Side-chain swaps in a minibinder for a RING-type E3 ubiquitin transferase

The target is a RING-type E3 ubiquitin transferase from Pentapetalae, possibly a single domain of it.

Target sequence: MAPLLSAAEQAEQLKQDGINYFQKNRFAAAIDAYTEAITLCPNVPIYWTNRALCHRKRDDWTRVEEDCRRAIQ

Starting binder sequence: MSEEEKRLVRLAIESFERVLSAESIGEDFLVGLRAVGKLVLGFIDDEEKEERLKEALYRLKEVWRESGGEDTEEIKEAVREVIEALREALK

Predicted starting complex, target first:
Amino acid sequence: MAPLLSAAEQAEQLKQDGINYFQKNRFAAAIDAYTEAITLCPNVPIYWTNRALCHRKRDDWTRVEEDCRRAIQ
Amino acid sequence: MSEEEKRLVRLAIESFERVLSAESIGEDFLVGLRAVGKLVLGFIDDEEKEERLKEALYRLKEVWRESGGEDTEEIKEAVREVIEALREALK
């Protein structure tokens, strides 16, 4: 069995999952993956801006702005 | 560029402007600013304006990396270039 991943390592894998979903236009799945990465590591700006890009694809500008503001908080 | 996109570009400008009045600049704050800068980069249709912002963001990344954050005035100059590129995108 592989060694347990740290929270930071788990969050980076979830980011990669989100990227893969995004590339397949599966924006709801990408949002879920980035949200989980954010839950584990809320102070990583790219998780928030990647989720903002998903909301942009869904024309949810309120959430785009919210996530952008969180990225630079 | 739509009104919603312009609103986010203005948010980016205001956020980068906070660096210019800061006595010290945190790495996480600049990483977040650059991440938002890259997001709004995708709104720019004009190839020359897009390239200008892309180059300014890259220079900001490199200035930070080379100085480890200690050359505050060089970092602020790079930030001014990002702000100008963003303002041009709004025109």
């Amino acid at each position: 069995m592989a060694p347990l991943l740290s929270a930071a390592e788990q969050a980076e894998q979830l980011k990669q999952d989100g990227i893969n979903y995004f590339q397949k236009n599966r924006f709801a799945a990408a949002i879920d993956a980035y949200t989980e990465a954010i839950t584990l590591c809320p102070n990583v700006p790219i998780y928030w801006t990647n989720r903002a890009l998903c909301h942009r694809k869904r024309d949810d500008w309120t959430r785009v702005e919210e996530d952008c503001r969180r990225a630079i908080q | 560029m739509s009104e919603e996109e312009k609103r986010l570009v203005r948010l980016a400008i205001e956020s980068f402007e906070r660096v210019l009045s800061a006595e010290s600049i945190g790495e996480d704050f600049l990483v977040g600013l650059r991440a938002v800068g890259k997001l709004v980069l995708g709104f720019i249709d004009d190839e020359e304006k897009e390239e200008r912002l892309k180059e300014a963001l890259y220079r900001l990344k490199e200035v930070w990396r080379e100085s480890g954050g200690e050359d505050t005035e060089e970092i602020k100059e790079a930030v001014r270039e990002v702000i100008e590129a963003l303002r041009e995108a709004l025109k």

Every structure and binding outcome here is a prediction, with no measured affinity behind it.

The first mutant, E4I/G32W, ranks far lower than the starting binder, which remains the parent sequence. In the parent, binder Glu4 rests against target Trp61, and binder Gly32 grazes target Pro45, Ala71 and Ile72. The mutant has no reliable pose, so its contacts are unknown. Tryptophan may crowd a spot where glycine allows a close approach, but the two swaps cannot be judged separately.

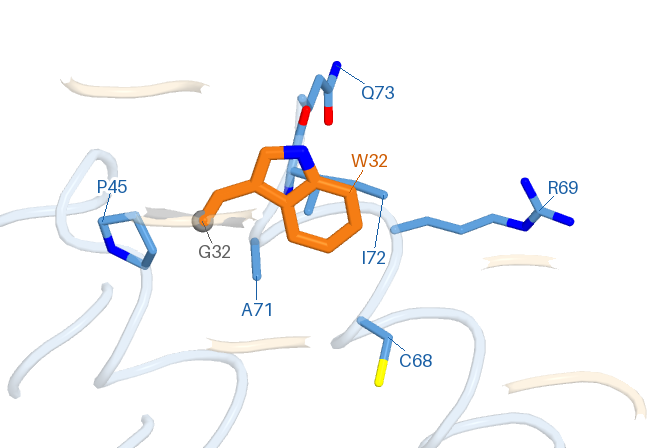
G32W laid onto the parent's pose near target Pro45, Ala71 and Ile72, with the old side chain gray, the new one orange and target residues blue. The close-ups each come from a single predicted structure, whose polar contacts are dashed; a bond that most other predictions lack is treated as absent in the text.

E5T/A35G is predicted to bind much worse. Binder Glu5 forms a salt bridge with target Arg56 and lies against target Trp61; the short, neutral threonine loses the bridge and only brushes the ring. Glycine at binder position 35 gives up most of alanine's contact with target Thr49, and it also tends to destabilize helices. Either loss could matter.

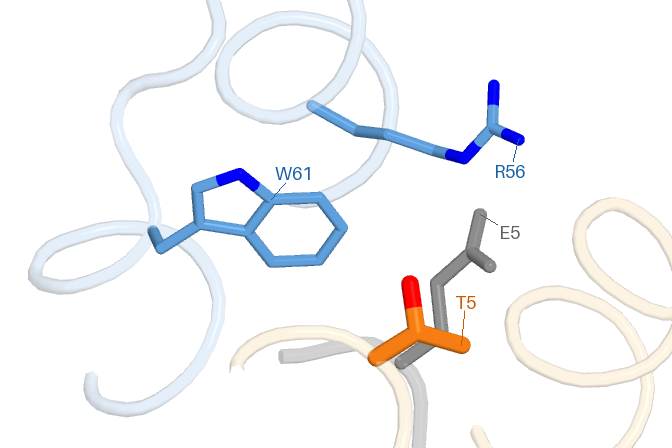
E5T beside target Arg56 and Trp61.

With V9A/F29Y, the modelled interaction gets weaker. Binder position 9 has no steady target contact with either side chain, and Tyr29 touches target Ile72 just as Phe29 does. Elsewhere, binder Leu8 trades target Trp61 and Glu65 for Cys68. That rearrangement may contribute, but the contacts of the swapped residues do not explain the decline.

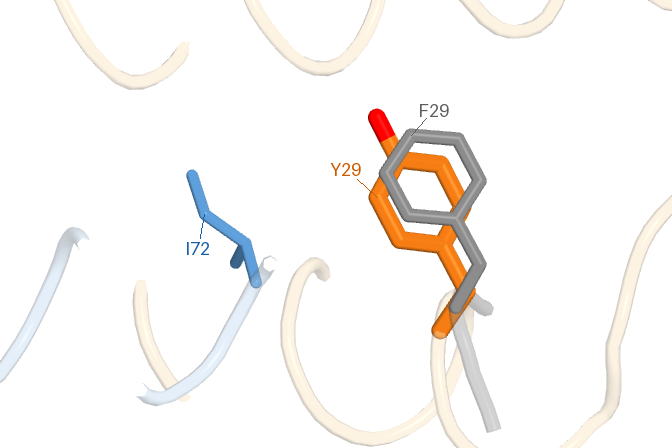
F29Y next to target Ile72.

The mutant V36T/L39A underperforms badly in silico. In the parent sequence, binder Val36 sits against target Cys68 and Ile72, while binder Leu39 reaches target Thr49, Leu53 and Cys68. One swap puts a hydroxyl into this largely nonpolar patch and the other removes bulk from it. No dependable pose emerges, which suggests that hydrophobic filling matters here.

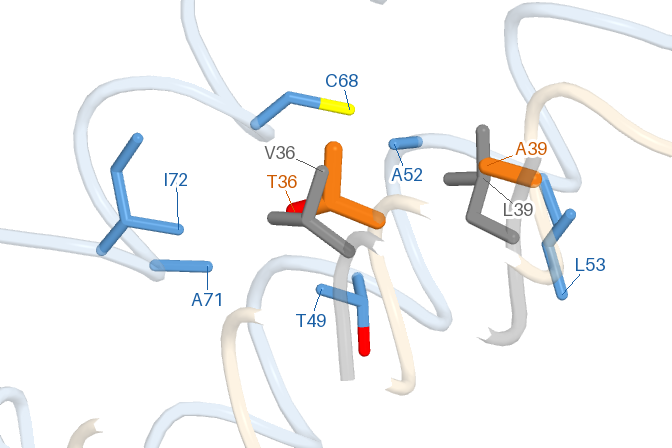
V36T/L39A among target Thr49, Leu53, Cys68 and Ile72.

E4R/R7K ranks lower than the parent sequence. Binder Arg4 still leans on target Trp61, and binder Lys7 preserves the salt bridge that Arg7 makes with target Glu65. The listed partners are thus retained, and the cause of the drop is unclear. Keeping a charge and its pairing does not guarantee an equivalent design.

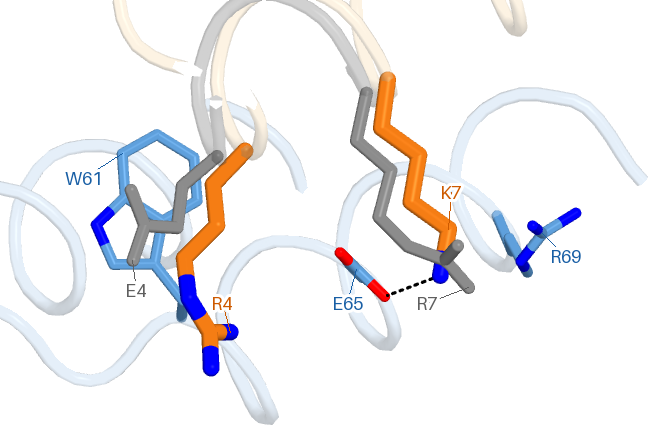
E4R/R7K with target Trp61, Glu65 and Arg69.

Predicted binding falls sharply for E5Q/G32A. Glutamine is about the size of glutamate but uncharged, and binder position 5 again loses its salt bridge to target Arg56 and most of its contact with Trp61. Binder Ala32 now presses on target Pro45 and Ala71, while neighboring Val31 comes off Pro45. The missing charge is a plausible cause, as is a methyl group wedged into a tight space.

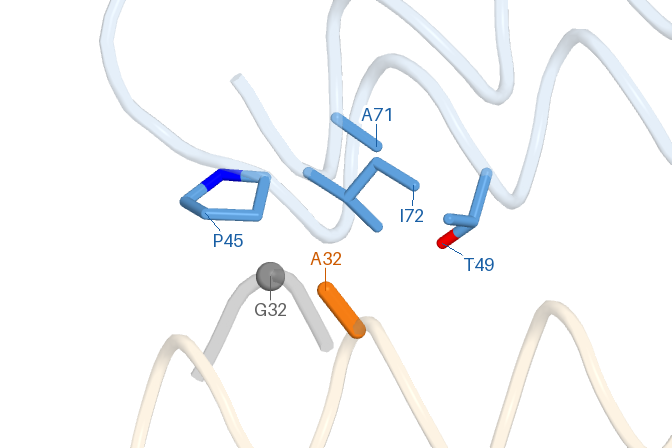
G32A near target Pro45, Ala71 and Ile72.

For R7P/R18H, the modelled interaction is far weaker. Both swaps lie in the binder's first helix, and neither new residue holds a steady target contact. Arg7's salt bridge to target Glu65 disappears, along with Arg18's light touch on target Ile72. Proline also lacks the backbone NH needed for helical hydrogen bonding, so it may disturb the helix itself.

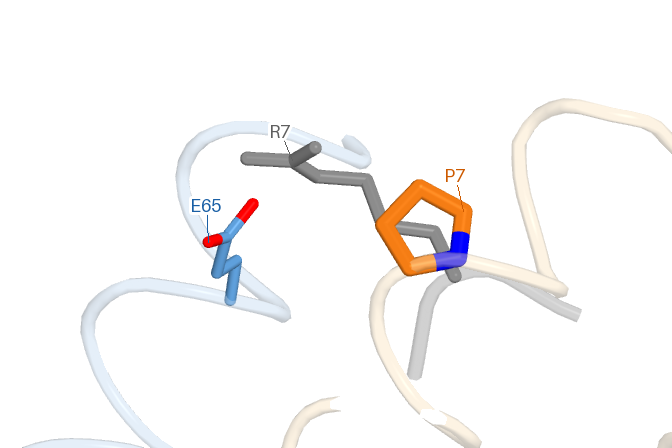
R7P opposite target Glu65.

L8I/G26S outperforms the parent sequence in silico and takes its place. Binder Ile8 meets the same target residues as Leu8: Trp61, Val64 and Glu65. Ser26, in a binder loop, has no steady target contact, like the glycine before it. Binder Arg7 no longer sits close to the similarly charged target Arg69. Less repulsion or a better fit of the branched side chain could help, though a contribution from the loop cannot be excluded.

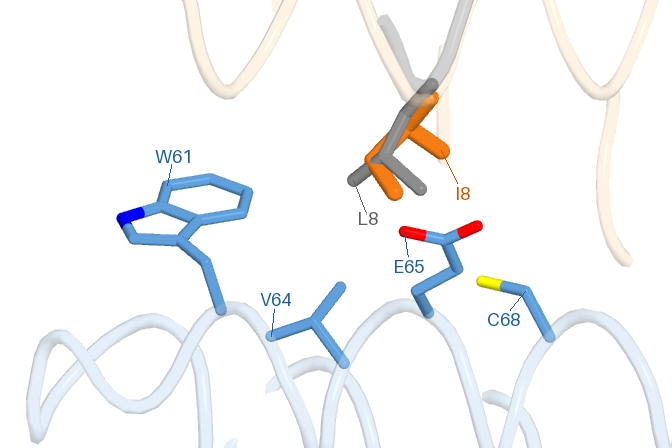
L8I against target Trp61, Val64 and Glu65.

The mutant I8N/L33Q ranks far lower and yields no trustworthy pose. In the parent sequence, binder Ile8 covers target Trp61 and Val64, and binder Leu33 covers target Ile72. Both become amides, which are costly to bury without hydrogen-bond partners. The likely lesson is that one or both sites need a nonpolar side chain.

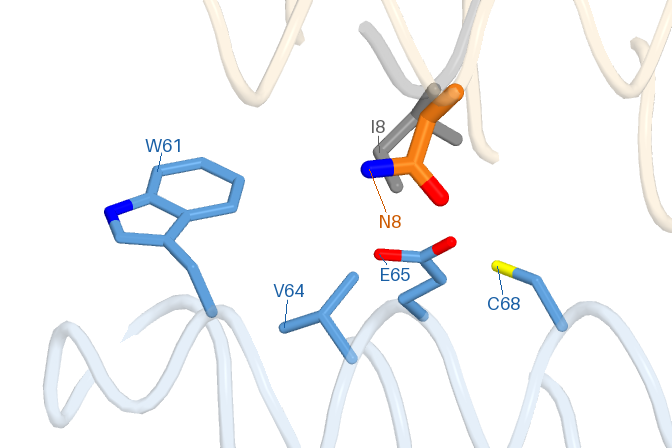
I8N near target Trp61, Val64, Glu65 and Cys68.

E4Y/F43W is predicted to bind worse. Binder Tyr4 keeps the contact with target Trp61, and binder Trp43 lies against target Arg56 and Trp61, as Phe43 does in the current parent sequence. The larger rings gain no new partners, while binder Leu39 loses target Cys68. Extra bulk at this end may loosen the packing nearby.

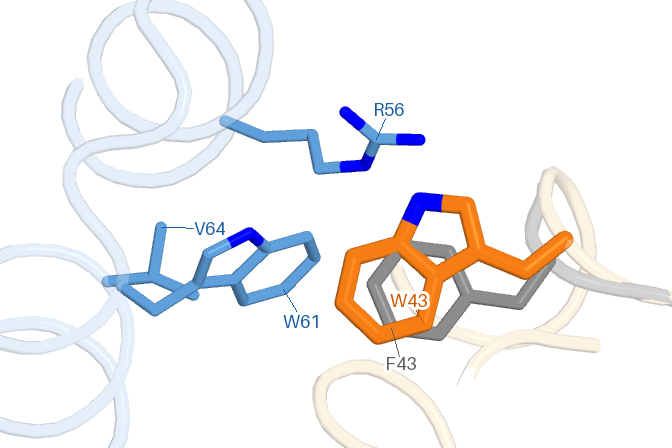
F43W with target Arg56, Trp61 and Val64.

L11Y/F43M also underperforms in silico. Binder Leu11 touches target Arg69, and tyrosine extends that reach to Cys68 and Ile72. Binder Met43 keeps phenylalanine's partners. However, binder Ser15 loses target Ile72, and binder Leu39 loses target Thr49 and Cys68. The tyrosine seems to gain contacts at its neighbors' expense, although losing the ring at position 43 may also cost something.

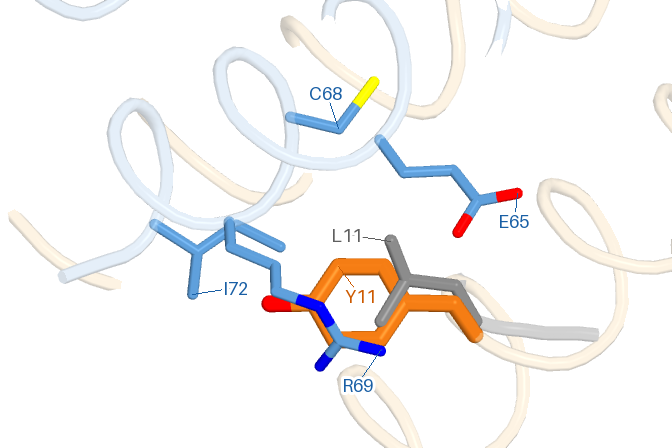
L11Y among target Cys68, Arg69 and Ile72.

E4K/A22S ranks about level with the parent sequence, which stays in place. Binder Lys4 rests on target Trp61 as glutamate does, and binder loop position 22 has no steady target contact before or after. Binder Arg7 is again near target Arg69. Since a charge reversal is tolerated here, position 4 probably does not depend on being negative.

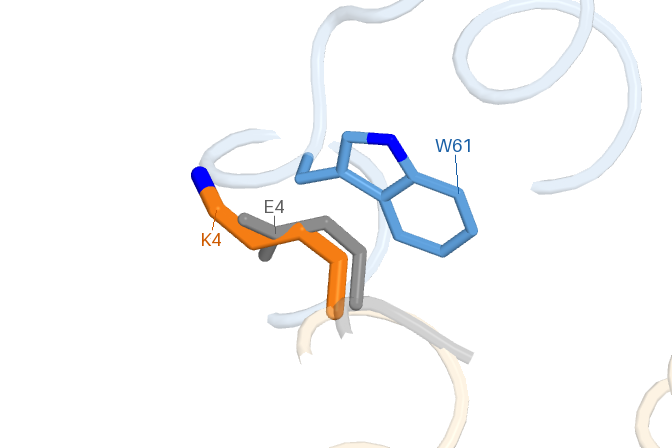
E4K beside target Trp61.

With F29K/A35L, the modelled interaction gets stronger, and this mutant becomes the parent sequence, retaining L8I/G26S. Binder Ala35 reaches only target Thr49, whereas leucine spreads over Pro45, Ile46 and Thr49. Meanwhile, binder Lys29 only skims target Ile72, where phenylalanine made fuller contact, and binder Leu39 leaves Thr49. Better coverage of the nonpolar Pro45 and Ile46 surface is the likeliest explanation, though leucine is not tested alone.

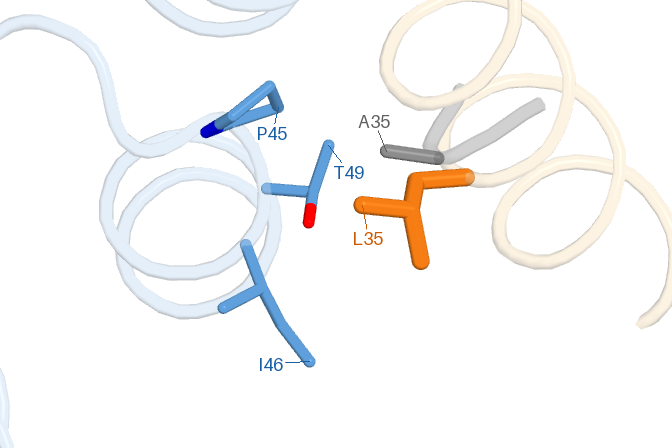
A35L against target Pro45, Ile46 and Thr49.

R7Y/L11F ranks far below the new parent sequence. Binder Arg7 pairs with target Glu65, and binder Leu11 lies against target Arg69. The swaps remove the charge needed for that salt bridge and put two rings one helical turn apart. Crowding or the lost pairing could be responsible, but the pose is too uncertain to tell.

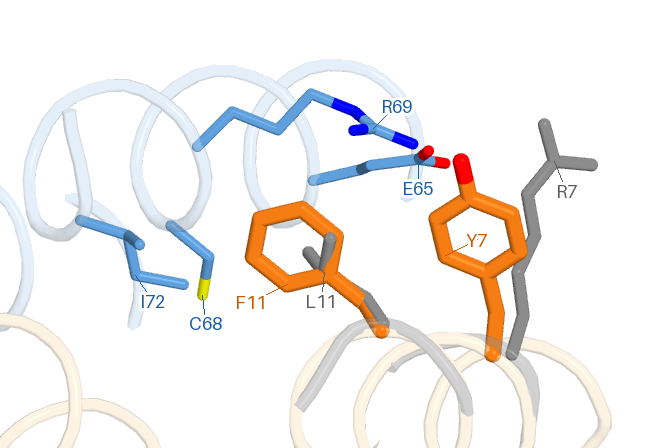
R7Y/L11F laid onto the parent's pose near target Glu65, Cys68, Arg69 and Ile72.

The mutant R7Q/F43D is predicted to bind far worse. Binder Gln7 only grazes target Glu65, so the salt bridge there is gone. Binder Asp43 forms a new one with target Arg56 but abandons phenylalanine's packing against Arg56 and Trp61. The new charge pair apparently cannot make up for the combined losses.

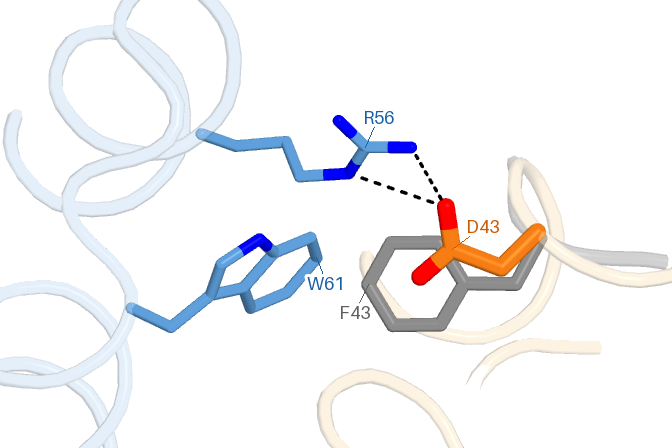
F43D with target Arg56 and Trp61.

V31I/F43R ranks lower, and its pose shifts. Binder Val31 touches target Pro45, while isoleucine also reaches Thr49, Ala71 and Ile72. Binder Arg43, however, leaves target Trp61 and brings a positive charge close to target Arg56. Binder Leu35 also loses target Pro45 and Ile46, and binder Val36 loses Ile72. Repulsion and disrupted packing plausibly outweigh isoleucine's wider reach.

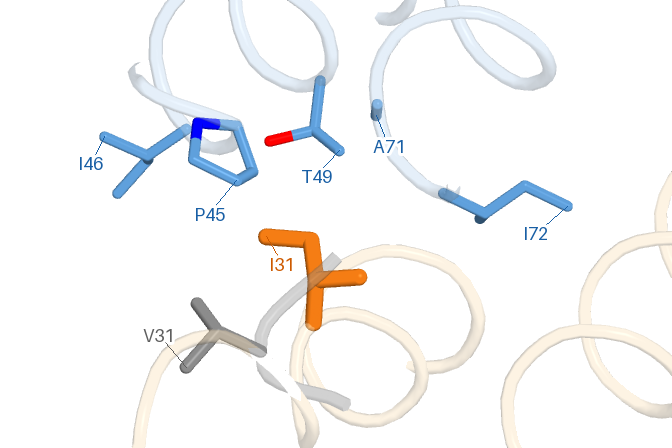
V31I among target Pro45, Thr49, Ala71 and Ile72.

A much weaker modelled interaction follows K29R/L39R. Binder Arg29 skims target Ile72 as lysine does, and binder Arg39 keeps leucine's contact with target Leu53, so the contacts alone do not account for it. The chemistry points to position 39, where a charged group, which prefers water, now sits beside a hydrophobic side chain.

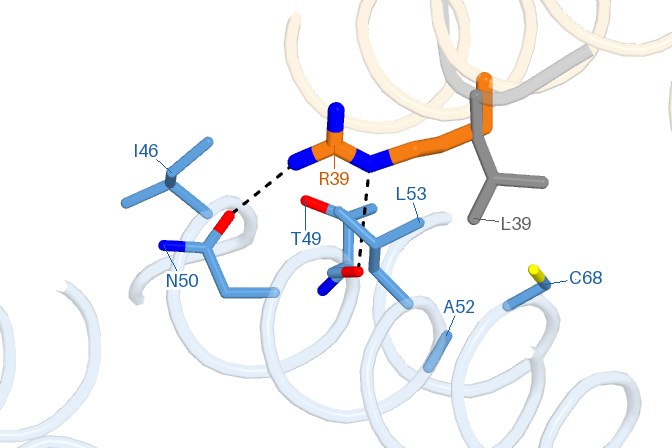
L39R near target Thr49, Ala52, Leu53 and Cys68.

G32W/L35Y falls far short of the parent sequence in silico. Binder Trp32 touches target Asn43, Val44, Pro45, Trp48 and Ala71, much more than glycine does. Yet binder Tyr35, while keeping target Pro45 and Ile46, loses Thr49; binder Val31 also loses Pro45, and binder Val36 loses Cys68. The rings may prop the surfaces apart, which would fit the poor showing of the other mutants that enlarge Gly32.

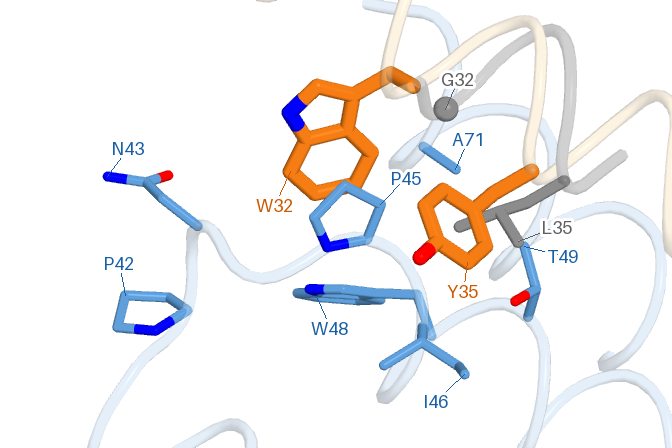
G32W/L35Y with target Asn43, Pro45, Ile46, Trp48, Thr49 and Ala71.

E4N/D28N is predicted to bind better and becomes the parent sequence. Binder Asn4 maintains the contact with target Trp61. Binder Asp28 only brushes target Pro45, but Asn28 settles against it and forms a hydrogen bond to the backbone of target Asn43, in a loop. Unlike a charged aspartate side chain, asparagine can donate such a bond. This makes D28N the more likely contributor, although the swaps are not separated.

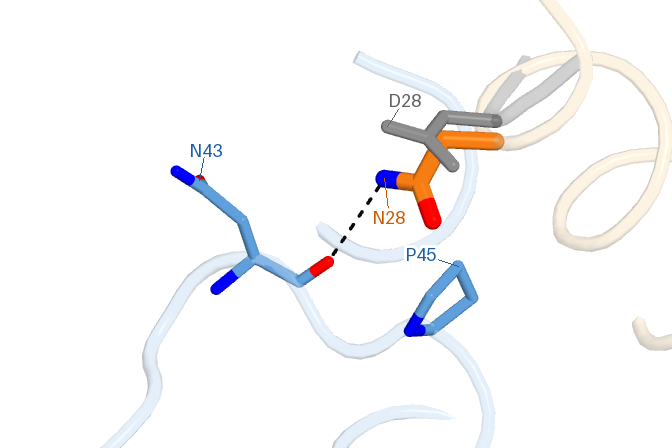
D28N beside target Asn43 and Pro45.

This mutant is the best design overall. It carries E4N/L8I/G26S/D28N/F29K/A35L, ranks far higher than the starting binder and has a confidently predicted interface.

Final binder sequence: MSENEKRIVRLAIESFERVLSAESISENKLVGLRLVGKLVLGFIDDEEKEERLKEALYRLKEVWRESGGEDTEEIKEAVREVIEALREALK

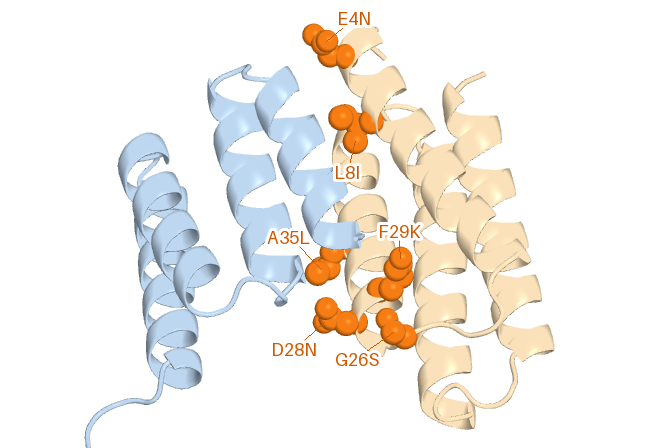
The final complex, with the target pale blue, the binder pale orange and side chains that differ from the start as orange spheres.

The predictions favor a binder that covers this target's helical face with medium-sized nonpolar side chains. On the binder's first helix, Ile8 meets target Trp61 and Val64, and Leu11 meets Cys68 and Arg69. On its second helix, Leu35 covers target Pro45, Ile46 and Thr49, Leu33 and Val36 cover Ile72, Leu39 meets Leu53, and Phe43 rests on Trp61. Glycine is favored at binder position 32, apparently because space is tight.

Among polar residues, the predictions favor binder Glu5 for its salt bridge to target Arg56, and binder Asn28 for its hydrogen bond to the target Asn43 backbone. Binder Arg7 beside target Glu65 is also worth keeping: every mutant replacing it ranks lower, although the final model shows packing there without the salt bridge. Binder position 4 is more permissive, accepting glutamate, lysine or asparagine against target Trp61.

Because all swaps come in pairs, the cautions rest on patterns. The predictions disfavor aromatic rings at binder positions 11, 32 and 35, polar or charged replacements at 8, 33, 36, 39 and 43, loss of the negative charge at 5, and proline within the first helix. They favor added contact where it leaves the surrounding packing largely intact.